# Fitting an antibody to Trichinella dynein light chain

A phenylalanine in a loop of Trichinella dynein light chain is the landmark of this binding site, which also takes in a neighbouring strand and a helix bearing acidic side chains. The binder is an antibody Fv. All structures and binding effects described here come from computation, not measurement.

Target: MSDHLEKFEKSLSEKYSRNVVILCQEMPNRYVALAVHVAAKGINRELPMEKIVDRIVEACTRAKGHSHWNCIAAPRFGFDVSYAEEYMLQFKIDNHSFLLFRTKEKCGNGEEE

Starting binder: VH: QVQLVQSGAEVKKPGSSVKVSCKASGGSLRYSPISWVRQAPGQGLEWMGWILPVIGATNYAQKFQGRVIITADESSNTAYMELNSLKSEDTAVYYCAKGLTGYESRGSKVFDGALDIWGQGTMVTVSS VL: DIVLTQTPLSLPVSLGDQASISCRSSQSLVYTDGDSYLHWYLQKPGQSPKLLIYKASNRASGVPDRFSGSGSGTDFTLKISRVEAEDLGVYFCSQSLDMDAITFGAGTKLELK

Binder residues are marked VH or VL and numbered sequentially along each chain; unmarked residues belong to the target. Each mutant is made from, and compared with, the parent sequence, meaning the best design so far.

## VH leucine 52 to glutamine

Problem. VH Leu52 rests against the target's Ile72 and Phe101. With glutamine here, would the complex be more or less stable?

Solution. Far less stable, by prediction. No reliable bound arrangement emerges, so the new contacts are unknown. A polar amide probably suits this hydrophobic patch poorly.

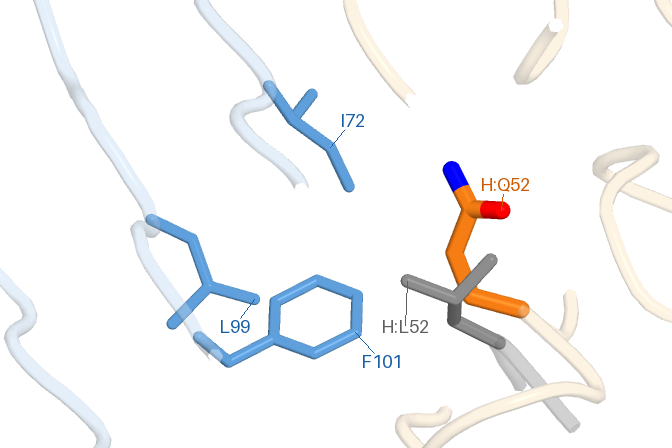
VH leucine 52 to glutamine beside Ile72, Leu99 and Phe101, with the old side chain gray, the new one orange and target residues blue. Throughout, dashed lines are the polar contacts of just the one model drawn; the text goes by what most predictions agree on, which may be fewer bonds.

## VH serine 108 to aspartate; VL aspartate 100 to asparagine

Problem. VH Ser108 fits against Val53 and Asp54, hydrogen-bonding to both. VL Asp100 touches Phe77 and hydrogen-bonds to the Gly78 backbone. Does binding rise or fall after these substitutions?

Solution. Predicted binding falls sharply, and the binder's placement becomes uncertain. Repulsion between VH Asp108 and the target's Asp54 is plausible, although this mutant cannot separate the two substitutions.

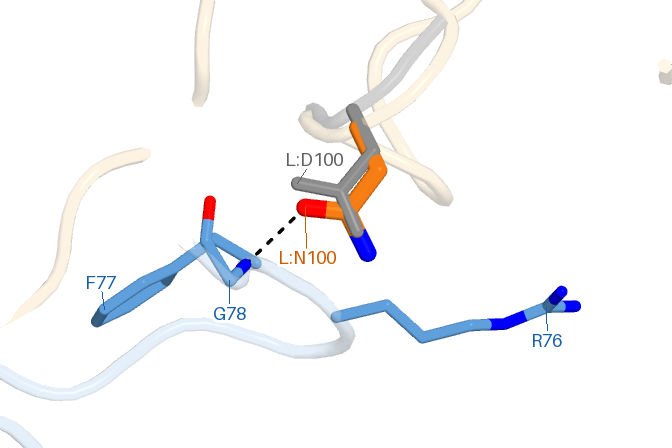
VL aspartate 100 to asparagine, with Arg76, Phe77 and Gly78.

## VH threonine 58 to lysine

Problem. VH Thr58 hydrogen-bonds to the Asp80 backbone through both its backbone and its side chain. If built, would the lysine mutant outbind the parent sequence?

Solution. Probably not; they are predicted to be about even, so threonine stays. Lysine keeps only the backbone bond, suggesting that the hydroxyl is dispensable, though a new bond from VL Thr32 to His96 may compensate.

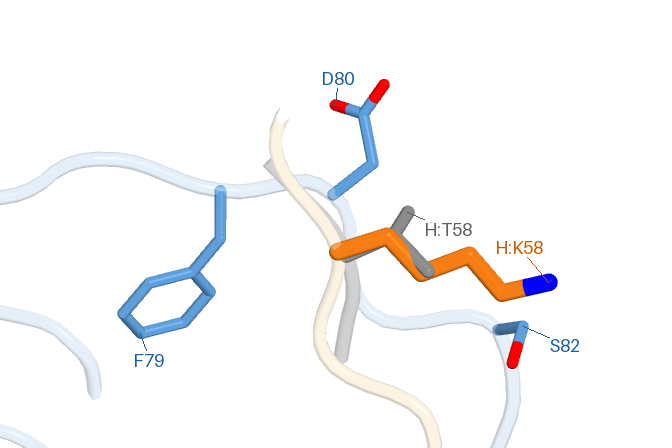
VH threonine 58 to lysine, with Phe79, Asp80 and Ser82.

## VH lysine 109 to tyrosine; VL methionine 99 to phenylalanine

Problem. VH Lys109 touches Ile72 and pairs its backbone with Cys71 and Ala73. VL Met99 pairs likewise with Arg76. Would these substitutions raise or lower binding?

Solution. Neither; computed binding is about unchanged, and the parent sequence stands. The backbone bonds persist, which may explain the tolerance. VL Phe99 adds packing against Ala74, Pro75 and Phe77 without evident benefit.

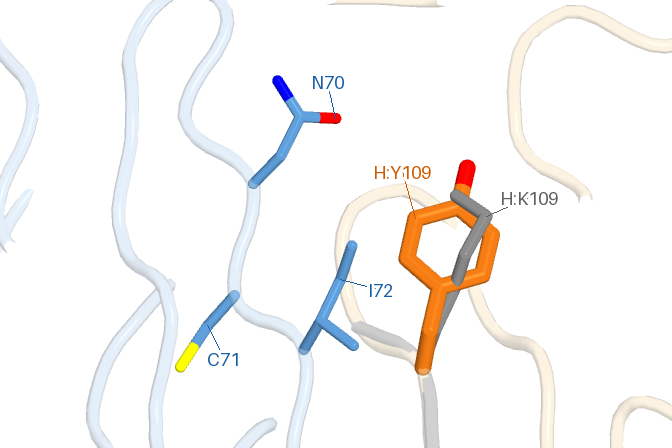
VH lysine 109 to tyrosine, with Asn70, Cys71 and Ile72.

## VH tyrosine 31 to histidine and serine 108 to tryptophan; VL tyrosine 31 to methionine

Problem. VH Tyr31 hydrogen-bonds to Thr103, and VH Ser108 to Val53 and Asp54. VL Tyr31 lies against Pro75, Asn95 and His96, bonding to the last. Would you expect the binder's hold to loosen or tighten?

Solution. It is predicted to loosen greatly, leaving no trustworthy structure. Tryptophan may be too bulky beside the helix, but either lost tyrosine could also matter.

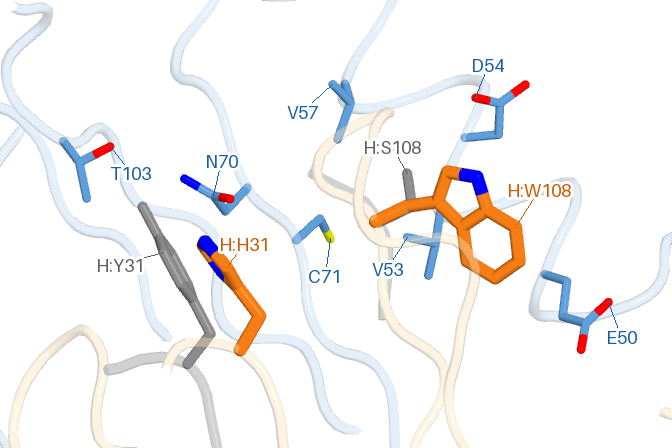
VH serine 108 to tryptophan and tyrosine 31 to histidine, with target residues including Val53, Asp54 and Thr103.

## VH alanine 57 to glycine; VL aspartate 100 to asparagine

Problem. VH Ala57 touches Phe79, while VL Asp100 contacts Phe77 and the Gly78 backbone. What is the verdict on this pair?

Solution. Beneficial in the prediction, and this becomes the parent sequence. VL Asn100 preserves the aspartate's contacts, and VH Gly57 only grazes the target. Elsewhere, VH Ile55 reaches Phe79 and VH Arg30 gains a salt bridge to Glu85, perhaps because the loops settle differently. Neither substitution can be credited alone, but asparagine's acceptance here points to VH Asp108 as the earlier liability.

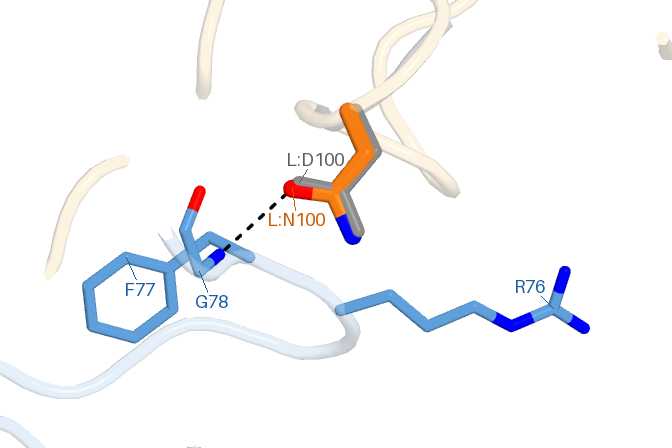
VL aspartate 100 to asparagine, with Arg76, Phe77 and Gly78.

## VH glycine 57 to histidine, threonine 58 to serine and phenylalanine 111 to tyrosine

Problem. VH Gly57 skims Phe79, Asp80 and Val81, and VH Thr58 pairs backbones with Asp80. VH Phe111 touches Ile72 and pairs with Ala73. Would these substitutions make the complex more or less stable?

Solution. Much less stable, as modelled. VH His57 gains loop contacts and VH Tyr111 keeps the strand contacts, but VH Ser58 disengages, and packing elsewhere against Ile72, Pro75 and Phe77 is lost. Local gains may come at the expense of the wider fit.

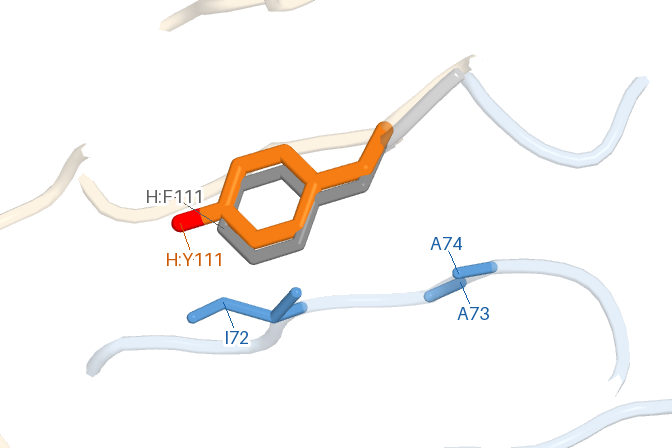
VH phenylalanine 111 to tyrosine, with Ile72, Ala73 and Ala74.

## VH valine 54 to proline, glycine 107 to histidine and serine 108 to aspartate

Problem. VH Val54 touches Phe101, VH Gly107 pairs backbones with Cys71, and VH Ser108 bonds to Val53 and Asp54. Does binding rise or fall?

Solution. It is computed to fall steeply, with no dependable docking geometry. Aspartate near Asp54 is again suspect, though proline could distort its loop and histidine could crowd the strand.

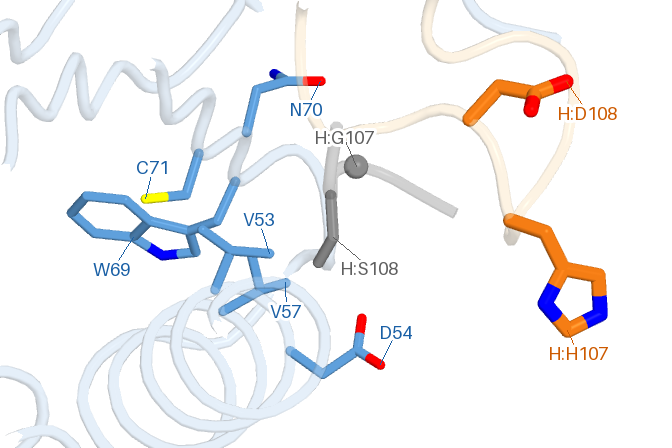
VH serine 108 to aspartate and glycine 107 to histidine, overlaid on the parent's pose, with target residues including Val53, Asp54 and Cys71.

## VL leucine 97 to phenylalanine

Problem. VL Leu97 leans on Pro75 and Arg76. Assuming this mutant were built, would it beat the parent sequence?

Solution. Probably not; expected binding is about equal, and leucine stays. Phenylalanine packs against Pro75 alone, so the larger side chain apparently offers little.

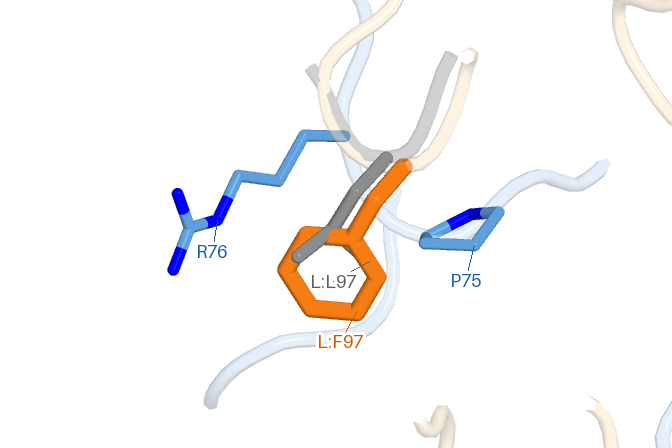
VL leucine 97 to phenylalanine, with Pro75 and Arg76.

## VH isoleucine 55 to valine and leucine 100 to arginine; VL tyrosine 31 to histidine

Problem. VH Ile55 nestles among Phe79, Leu99 and Phe101, while VH Leu100 makes no lasting target contact. VL Tyr31 touches Pro75 and hydrogen-bonds to His96. Would these substitutions raise or lower binding?

Solution. Raise it, the prediction says, and all three carry forward. VH Val55 keeps the same hydrophobic partners, and VH Arg100 still has no steady contact. VL His31 touches Pro75, Asn95 and His96, now bonding to the Asn95 backbone. That bond may help, but its contribution is not isolated.

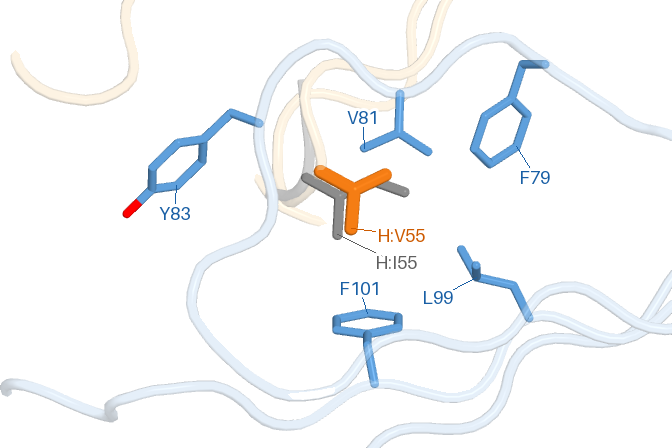
VH isoleucine 55 to valine, with Phe79, Val81, Tyr83, Leu99 and Phe101.

## VH glycine 107 to leucine

Problem. VH Gly107 makes a backbone hydrogen bond with Cys71. Would you expect leucine to loosen or tighten the hold?

Solution. The modelled hold loosens, so glycine stays. Leucine retains the bond and adds packing against Val57, Trp69 and Asn70, so the contacts do not explain the loss. Perhaps the loop prefers a conformation that glycine adopts more easily.

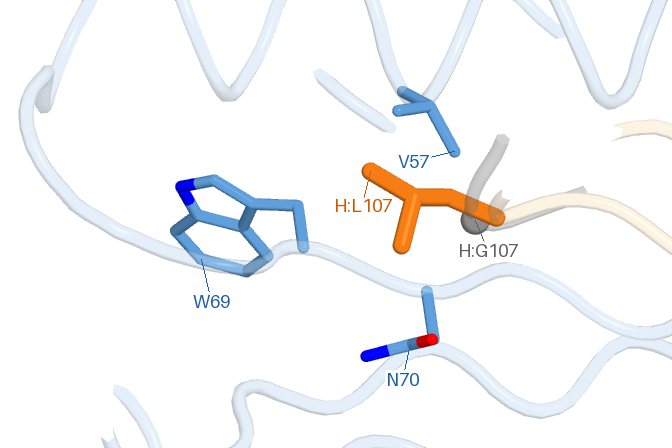
VH glycine 107 to leucine, with Val57, Trp69 and Asn70.

## VH glycine 57 to asparagine and asparagine 59 to leucine; VL asparagine 100 to serine

Problem. VH Gly57 brushes the Phe79 loop. VH Asn59 and VL Asn100 both hydrogen-bond to the Gly78 backbone, and the latter also touches Phe77. What is the verdict?

Solution. Strongly detrimental to predicted binding. VH Asn57 meets Phe79 and Val81, VH Leu59 merely rests on Gly78, and VL Ser100 hardly reaches the target. Losing the bonds to Gly78 is a plausible cause, though added bulk at VH position 57 could contribute.

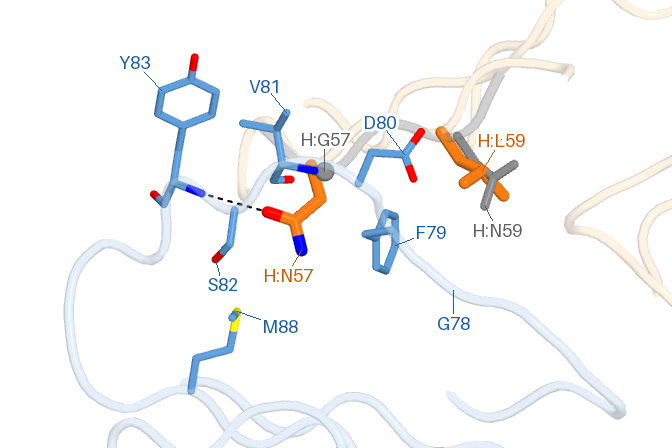
VH glycine 57 to asparagine and asparagine 59 to leucine, with target residues including Gly78, Phe79 and Val81.

## VH serine 105 to arginine

Problem. VH Ser105 makes only glancing contact with Asp54. With arginine here, would the complex be more or less stable?

Solution. More stable, as computed, and arginine joins the parent sequence. It forms a salt bridge with Asp54. Its reach and positive charge probably suit the acidic helix well enough to outweigh lost packing between VH Val55 and Phe79.

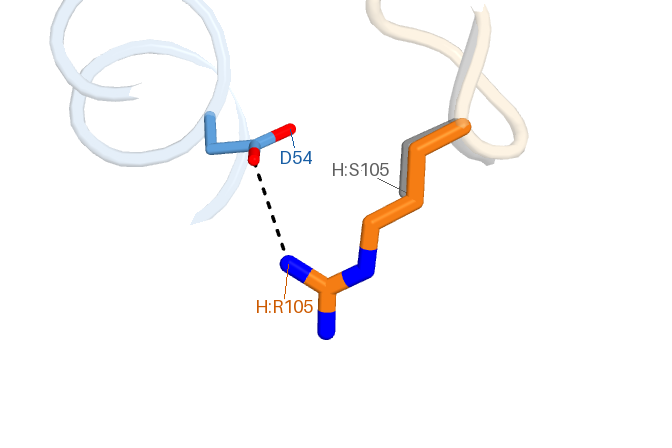
VH serine 105 to arginine, with Asp54.

## VH arginine 30 to phenylalanine; VL aspartate 98 to glutamate

Problem. VH Arg30 forms a salt bridge with Glu85, and VL Asp98 forms one with Arg76. Does binding rise or fall after these substitutions?

Solution. Predicted binding falls a long way. VL Glu98 keeps its bridge, whereas VH Phe30 finds no stable partner, and VL Met99 leaves Phe77. The missing Glu85 bridge is the likeliest explanation, although the longer glutamate may also disturb its loop.

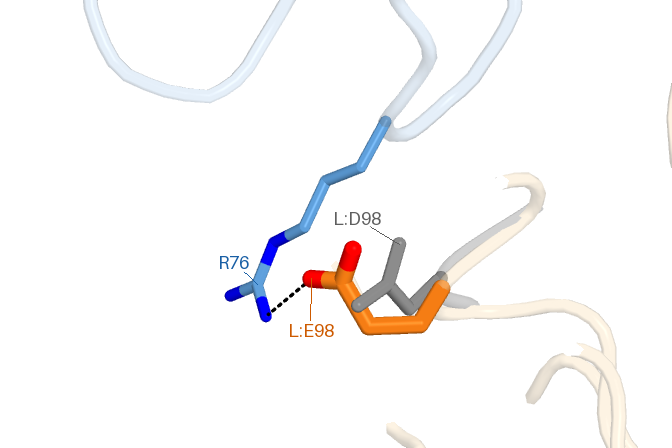
VL aspartate 98 to glutamate, with Arg76.

## What this target wants from a binder

The best design is the mutant that introduces VH Arg105. It also carries VH Val55, VH Gly57, VH Arg100, VL His31 and VL Asn100. Its interface is confidently modelled, and its predicted binding far exceeds that of the starting binder.

Final binder: VH: QVQLVQSGAEVKKPGSSVKVSCKASGGSLRYSPISWVRQAPGQGLEWMGWILPVVGGTNYAQKFQGRVIITADESSNTAYMELNSLKSEDTAVYYCAKGRTGYERRGSKVFDGALDIWGQGTMVTVSS VL: DIVLTQTPLSLPVSLGDQASISCRSSQSLVHTDGDSYLHWYLQKPGQSPKLLIYKASNRASGVPDRFSGSGSGTDFTLKISRVEAEDLGVYFCSQSLDMNAITFGAGTKLELK

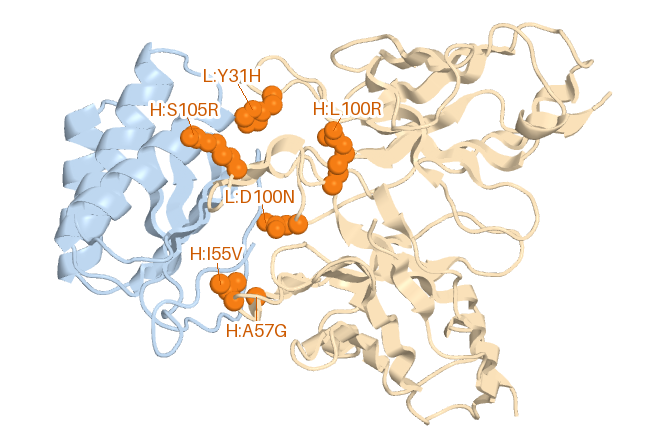
The whole final complex, with the target pale blue, the binder pale orange and side chains that differ from the start as orange spheres.

The predictions favor backbone pairing of VH positions 107, 109 and 111 with the target strand at Cys71 and Ala73. Glycine is preferred over leucine at VH position 107, while VH position 109 appears more tolerant. Around Asp54, they favor hydrogen-bond donors and positive charge, supplied by VH Tyr103, the small VH Ser108 and VH Arg105.

The patch around Phe79 and Phe101 appears to suit hydrophobic side chains at VH positions 50, 52, 54 and 55, with a small residue at 57. The favored design also retains amides facing Gly78 (VH Asn59 and VL Asn100), a hydrogen-bonding ring near Asn95 (VL His31), and complementary charges for Glu85 (VH Arg30) and Arg76 (VL Asp98).

The predictions argue against polar glutamine at VH position 52. Less certainly, because the substitutions come in groups, they disfavor acid or bulk at VH position 108 and giving up the Gly78 bonds or the Glu85 bridge. Extra packing alone is an unreliable guide to better predicted binding.